User: The target is the ribosome assembly RNA-binding protein YhbY from Desulfobacterales.

Target sequence: MEKLKGFEKKYLRGLAHGRKPLVLIGQKGVTPALFKAIDAALDTHELIKIKFNDFKEKDQKAAACDDIETQTGAVLVGTIGHMAIFYRPQADPDRRKIIIPGRPAKKNLSNI

Starting nanobody, numbered sequentially: QVQLQESGGGLVQAGGSLRLSCVASGRTFGVVIMVWFRQAPGKERKFVAAIGIVRIKYAESVKGRFTISRDNAKNTVHLQMNSLKPEDTAVYYCHSRLPRVFRGYWGKGTQVTVSS

Folding the sequences together gives this model.
Amino acid sequence: MEKLKGFEKKYLRGLAHGRKPLVLIGQKGVTPALFKAIDAALDTHELIKIKFNDFKEKDQKAAACDDIETQTGAVLVGTIGHMAIFYRPQADPDRRKIIIPGRPAKKNLSNI
Amino acid sequence: QVQLQESGGGLVQAGGSLRLSCVASGRTFGVVIMVWFRQAPGKERKFVAAIGIVRIKYAESVKGRFTISRDNAKNTVHLQMNSLKPEDTAVYYCHSRLPRVFRGYWGKGTQVTVSS
Repeated sequence: MEKLKGFEKKYLRGLAHGRKPLVLIGQKGVTPALFKAIDAALDTHELIKIKFNDFKEKDQKAAACDDIETQTGAVLVGTIGHMAIFYRPQADPDRRKIIIPGRPAKKNLSNI
Repeated sequence: QVQLQESGGGLVQAGGSLRLSCVASGRTFGVVIMVWFRQAPGKERKFVAAIGIVRIKYAESVKGRFTISRDNAKNTVHLQMNSLKPEDTAVYYCHSRLPRVFRGYWGKGTQVTVSS
């Protein structure tokens, strides 16, 4: 009950379909400056694509995605080719731009 | 399983100050963003302040008067509330957000009452 469900991730991947990548990850990997850029992008957009440039190994991309999740609090909702899609709703519910269908009504405090 | 305990509430005259604390215990791995909310009688719970790894955010109504801070060694977040006004009267709740989870954990709240 505490994690995004598969249909919720599918919904978010659908929303991300037409979006351009906002952050590019190059040979330097996941640097402190990159985490700061990712945090700012998530704060603005809640749902972002990150493009991996020059990553040759699938396990390198998986490790980078895990680092992003743990350090930014975002959820990896999918990967497509050299792109990864991350979701983090804004802390202020009144500023949230994305509404996930099927979540409990406003009267339930767990919606916040 | 994260448990949050707020403290530091009380009665204070307008213009006064209070410092709230929220201690996280249990399985705190992955608690990245801590948030303060408040709820006045008969109203919806409203955002006050949030502290993440690199960014701090405030509701417009408290900006310049409240300061959020974090002591990671003690798994504690603080809300320093200065220049308190009667409209700041509310139950203040601590909220944690976890990776890979849409919802987080809530404390039970601490009452803040600002008399005119």

Reply: All structures and binding outcomes here are computed predictions, not laboratory measurements.

User: Is I33N+R100K a downgrade from the starting design? Binder CDR1 Ile33 grazes target Thr72 and Arg88, while CDR3 Arg100 forms salt bridges with Asp66 and Glu69.

Reply: Yes, a predicted downgrade, with no reliable pose. Lysine keeps the charge but may bridge two acids less well than arginine, though Asn33 could equally be responsible.

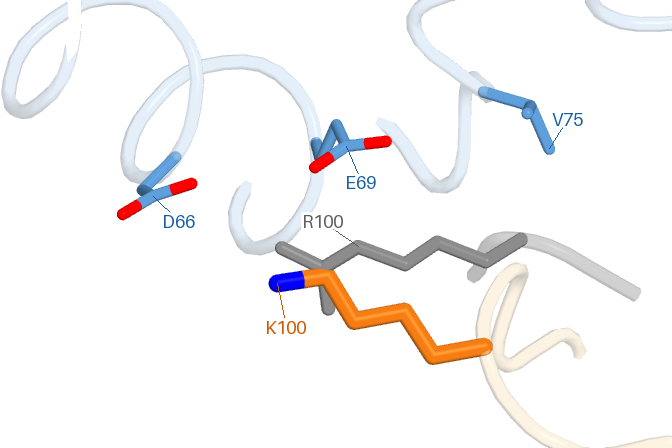
R100K near target Asp66 and Glu69, with old side chains gray, new ones orange and target residues blue. Each close-up shows one of several predicted models, with close polar atoms joined by dashes; the text counts only contacts that most of the models share.

User: Would you expect I53V+Y105S to destabilise the complex? CDR2 Ile53 rests against target Gln71; CDR3 Tyr105 has no lasting contact.

Reply: Yes, it is likely destabilised, and its placement is uncertain. Valine's shorter reach may weaken the packing.

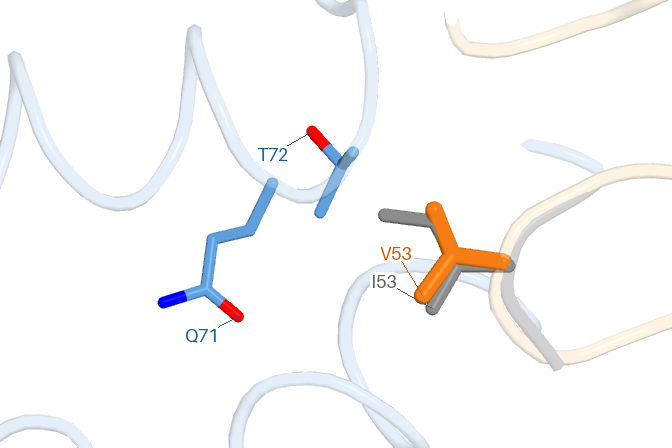
I53V overlaid on the earlier pose, near target Gln71 and Thr72.

User: Is P99D+R103W predicted to be a stronger binder? In CDR3, Pro99 brushes target Glu69 and Gly73, and Arg103 lies against target Ser110, near the target's own Arg103.

Reply: No, it is predicted to be weaker, without a dependable pose. Tryptophan removes one like-charge pairing, but aspartate may create another with Glu69.

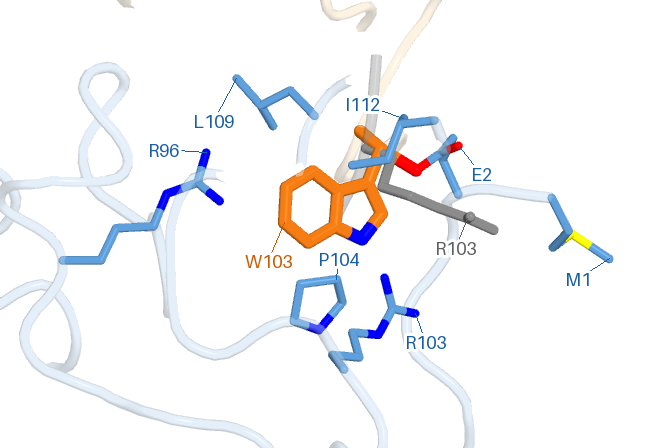
R103W near target Arg103, Leu109 and Ile112.

User: Should P99S+F102Y+Y105R count as a downgrade? Besides Pro99 and Tyr105, it changes CDR3 Phe102, which sits against target Leu4, Tyr87 and Pro89.

Reply: Yes, a computed downgrade that finds no settled position. That largely hydrophobic patch may dislike an added hydroxyl, but no change is isolated.

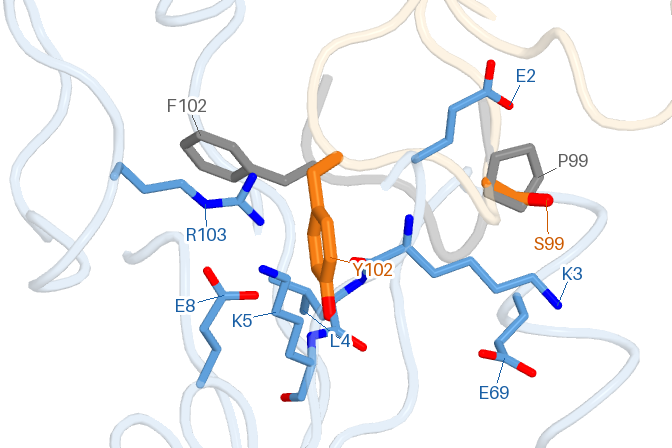
F102Y+P99S overlaid on the earlier pose, near target Leu4 and Glu69.

User: Would V32I+F102W+R103K destabilise the complex? Alongside Phe102 and Arg103, it alters CDR1 Val32, which skims target Thr70 through Gly73.

Reply: Yes, destabilisation is predicted, and the docking is uncertain. Tryptophan may be too bulky for the Tyr87 patch.

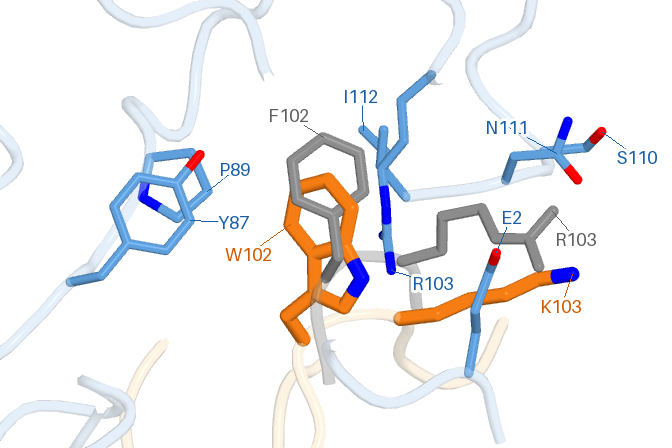
F102W+R103K near target Tyr87, Pro89 and Arg103.

User: Is A50G+L98Q predicted to bind more strongly? CDR2 Ala50 just reaches target Ala91, and CDR3 Leu98 makes no consistent contact.

Reply: No, it is modelled as weaker, with no trustworthy pose. Contacts don't explain this, and the starting design remains the current lead.

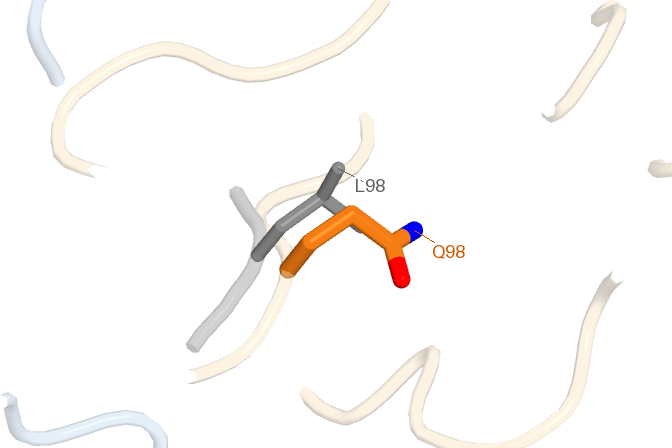
L98Q, with no target residue close enough to draw.

User: Is G52S+F102M a step down? CDR2 Gly52 has no steady contact, and Phe102 occupies the target's Leu4, Tyr87 and Pro89 patch.

Reply: No, it is a large predicted upgrade and becomes the current lead. Ser52 hydrogen-bonds to target Asp39. Met102 keeps the patch and adds a backbone-to-backbone hydrogen bond with Glu2. Binder Phe29 and Val32 settle against target Thr70 to Thr72, although binder Lys46 loses its salt bridge to Asp94. A new polar anchor and a more adaptable hydrophobic side chain may both help.

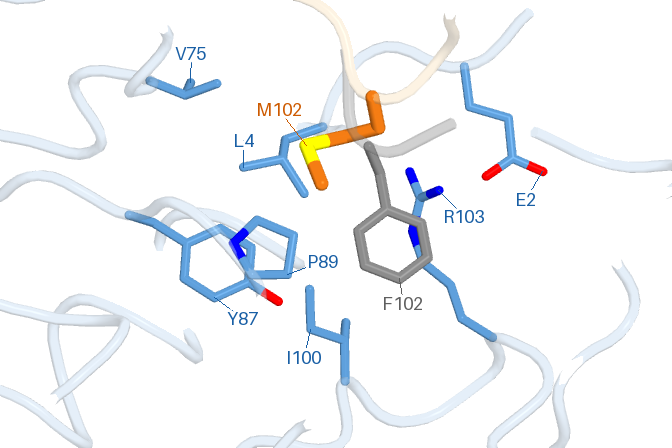
F102M near target Glu2, Leu4, Tyr87 and Pro89.

User: Would I53L+P99A unsettle this complex? Binder Ile53 now lies against target Phe35, Lys36 and Asp39, with a backbone hydrogen bond to Asp39. Pro99 touches Thr70.

Reply: Yes, it is expected to be greatly destabilised. Ala99 still touches Thr70, but Leu53 rests on Gln71 instead, and several CDR1 contacts disappear. Leucine's different branching may fit poorly along the Asp39 helix.

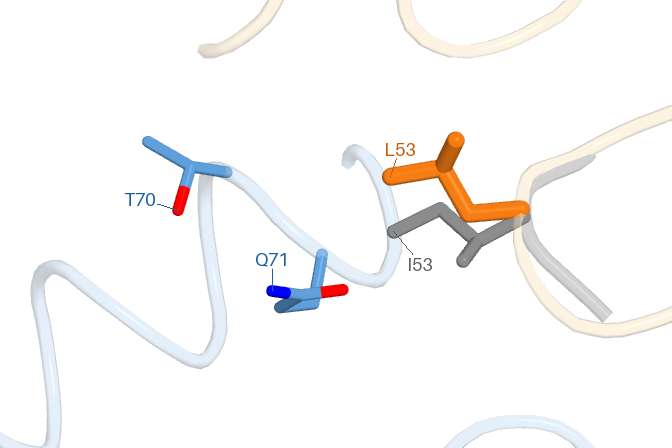
I53L near target Thr70 and Gln71, with the old binder overlaid on the new pose.

User: Is V54S+K57N+R97F expected to be stronger than the current lead? CDR2 Val54 contacts target Lys36, Asp39 and Ala40. Lys57 pairs with Asp43 and hydrogen-bonds to Gln90, but sits near Arg95. CDR3 Arg97 hydrogen-bonds to Pro89's backbone, near Arg96.

Reply: Yes, it is predicted to be stronger, and all three changes carry forward. Ser54 adds hydrogen bonds to Asp39 and the Lys36 backbone, Asn57 bonds to both Asp43 and Arg95, and Phe97 leans on Pro89. Removing two positive charges near target arginines plausibly relieves repulsion, though the credit cannot be divided.

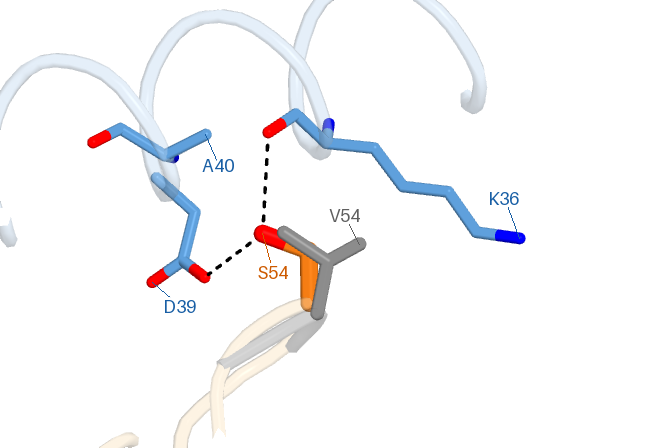
V54S near target Lys36, Asp39 and Ala40.

User: Is F29M+V32D+S54N a downgrade? In CDR1, Phe29 touches target Thr70, and Val32 touches Thr72 and Gly73. Ser54 bonds to Lys36 and Asp39.

Reply: Yes, a severe predicted downgrade, leaving no credible pose. Aspartate may bury a charge where valine fitted, and asparagine may not reproduce serine's compact bonding.

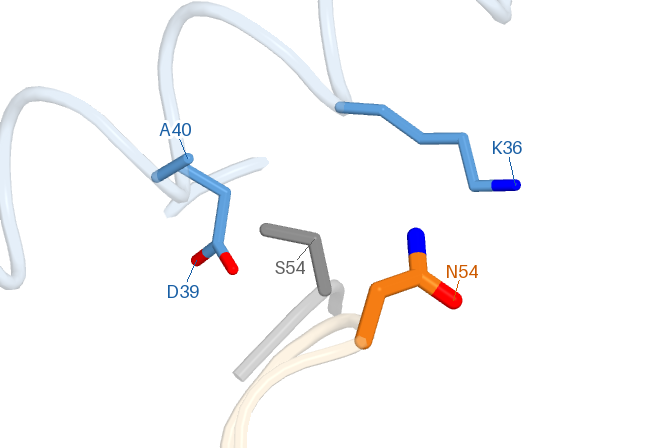
S54N near target Lys36, Asp39 and Ala40.

User: Would you expect F29L+P99A to destabilise the complex? Binder Phe29 meets target Thr70, and Pro99 now contacts Gly73, Val75, Arg88 and Pro89.

Reply: No, it is likely stabilised, making this the current lead. Leu29 keeps Thr70, Ala99 nestles against Ala74 and Val75, and binder Met102 gains contact with Tyr87. Alanine may let CDR3 seat better. P99A also appeared in the losing I53L mutant, so its value may depend on context, or Leu29 may supply the gain.

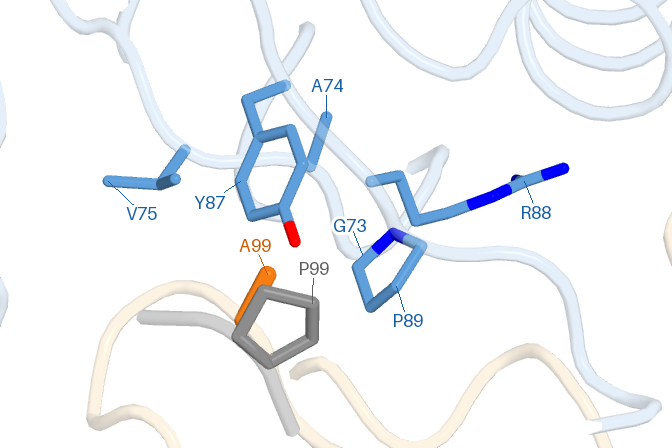
P99A near target Ala74, Val75 and Pro89.

User: Is G30P+R55H expected to bind more tightly? CDR1 Gly30 grazes target Thr70 and Gly73. CDR2 Arg55 rests on Ala40, forms a salt bridge with Asp43 and hydrogen-bonds to Thr44.

Reply: No, predicted binding is far weaker. His55 touches Asp39 and Ala40 but makes neither polar link, probably because it is shorter and mostly neutral. Pro30 reaches Thr70 while binder Leu29 loses it.

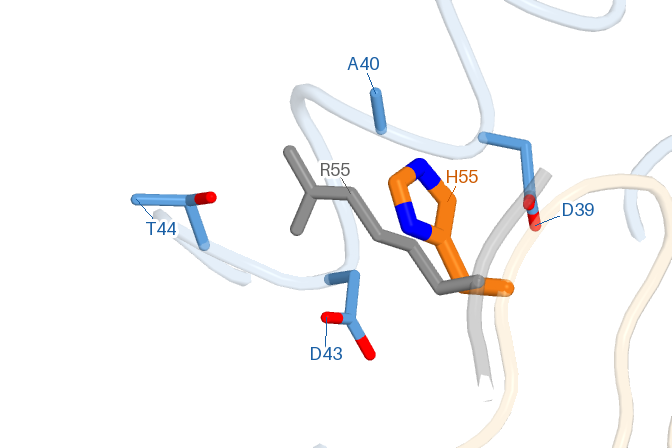
R55H near target Asp39, Ala40, Asp43 and Thr44.

User: Is I53Q+R100Y a downgrade? Binder Ile53 nestles among target Phe35, Lys36, Asp39 and Thr72, while Arg100 pairs with Asp66 and Glu69.

Reply: Yes, the predictions put it below the current lead. Gln53 keeps Asp39 and bonds to Gln71's backbone but gives up the other packing. Tyr100 only brushes Glu69. One new hydrogen bond seemingly cannot repay the lost packing and salt bridges.

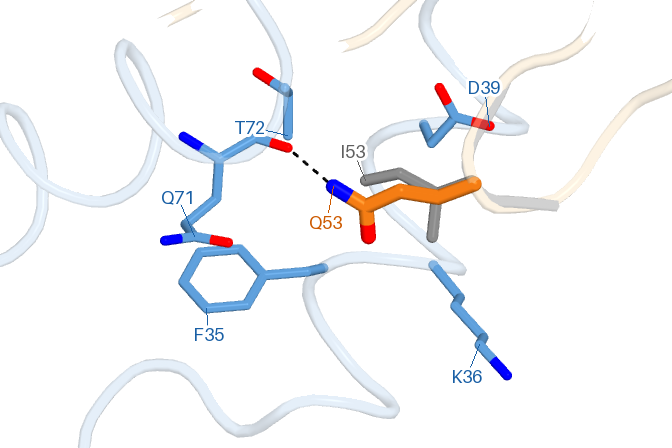
I53Q near target Phe35, Asp39, Gln71 and Thr72.

User: Would S54D+R55G+F97W destabilise the complex? Binder Ser54 bonds to target Lys36, Asp39 and Ala40, Arg55 holds Asp43 and Thr44, and Phe97 covers Pro89.

Reply: Yes, severely in the prediction, with no convincing pose. Adding an acid beside Asp39 while removing Asp43's positive partner probably turns attraction into repulsion.

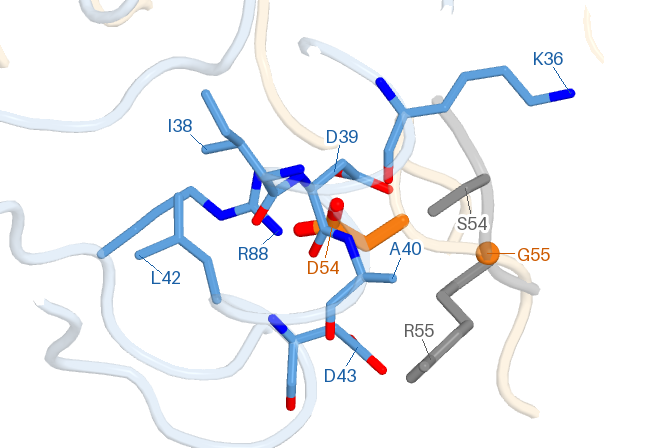
S54D+R55G overlaid on the earlier pose, near target Asp39 and Asp43.

User: Is R55G+N57R+A99T modelled as a stronger binder? Binder Arg55 pairs with target Asp43, Asn57 links Asp43 and Arg95, and Ala99 touches Ala74 and Val75.

Reply: No, it is computed to be weaker. Gly55 scarcely reaches Asp39. Arg57 takes over the Asp43 salt bridge, but its closeness to Arg95 likely carries a cost. Thr99 contacts Val75, Tyr87 and Pro89 but leaves Ala74.

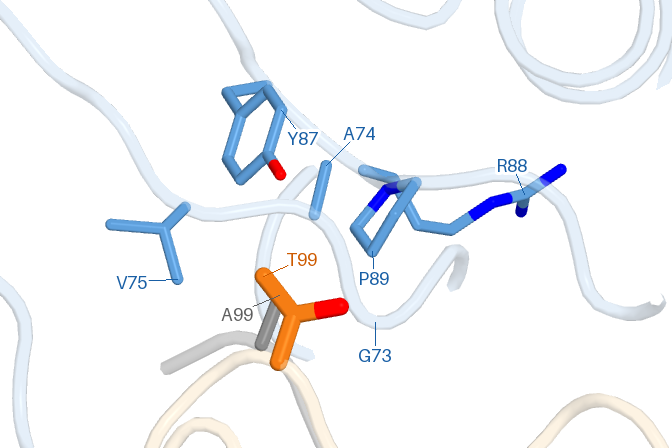
A99T near target Ala74, Val75, Tyr87 and Pro89.

User: Should F97V+A99V+R100A be considered a downgrade? These CDR3 residues contact target Pro89, the Ala74 and Val75 pair, and the Asp66 and Glu69 pair, respectively.

Reply: Yes, a modelled downgrade. Val97 loses steady contact, and Ala100 forms no salt bridge. Val99 reaches Val75, Tyr87 and Pro89, which apparently does not compensate.

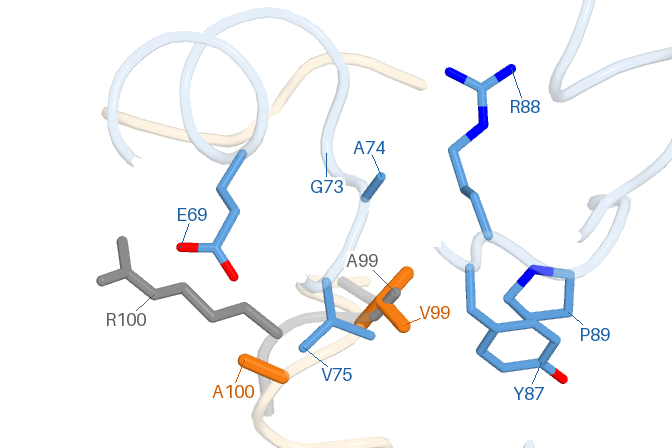
A99V+R100A near target Glu69, Val75, Tyr87 and Pro89.

User: Would G30Y+V35I+A99G destabilise the complex? Binder Gly30 skims target Thr70 and Gly73, CDR1 Val35 meets Ala91, and Ala99 rests on Ala74 and Val75.

Reply: Yes, it is predicted to be much less stable. Ile35 keeps Ala91, but Tyr30 finds no lasting partner and Gly99 merely grazes Glu69 and Gly73. Binder Leu29, Val32 and Ile53 also lose contacts, although Met102 gains some. Losing alanine's methyl may loosen CDR3, and tyrosine may disturb CDR1.

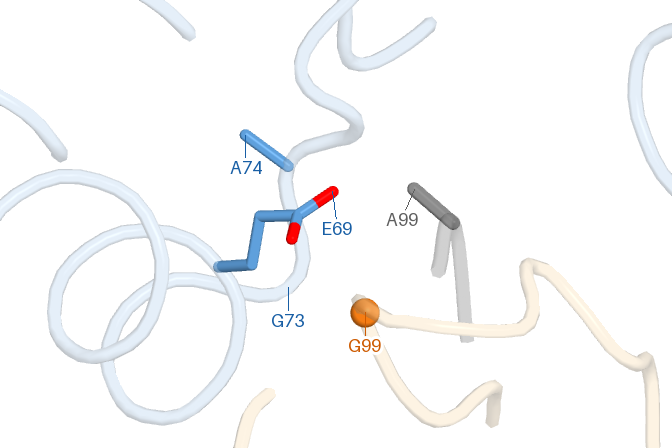
A99G near target Glu69, Gly73 and Ala74, with the old binder overlaid on the new pose.

User: Which design is best overall, and what does this target want?

Reply: The best carries F29L+G52S+V54S+K57N+R97F+P99A+F102M. It is predicted to bind far better than the start, with a confidently modelled interface.

Its sequence: QVQLQESGGGLVQAGGSLRLSCVASGRTLGVVIMVWFRQAPGKERKFVAAISISRINYAESVKGRFTISRDNAKNTVHLQMNSLKPEDTAVYYCHSFLARVMRGYWGKGTQVTVSS

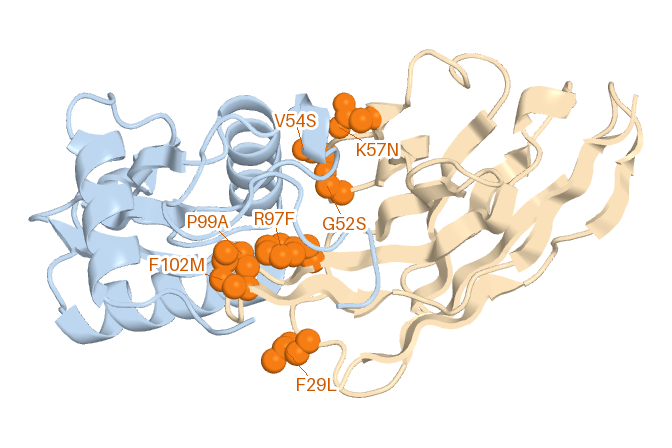
The whole final complex, with the target pale blue, the binder pale orange and changed side chains as orange spheres.

In CDR2, the predictions favor small hydroxyl side chains, Ser52 and Ser54, at target Asp39, with Ile53 against Phe35 and Thr72. They favor a long, positive Arg55 for target Asp43 and Thr44, and a neutral Asn57 linking Asp43 and Arg95.

In CDR3, they favor Phe97 on target Pro89, a small Ala99 on Ala74 and Val75, Arg100 for Asp66 and Glu69, and flexible, hydrophobic Met102 against Leu4 and Tyr87. CDR1 adds nonpolar contacts through Leu29 and Val32, at target Thr70, Thr72 and Gly73.

They argue against acids beside target Asp39 or Glu69, positive charges near target Arg95 and Arg96, larger aromatics at binder position 102, and replacing binder Gly30, Ile53, Arg55 or Arg100. Every mutant combines changes, so these preferences remain inferences.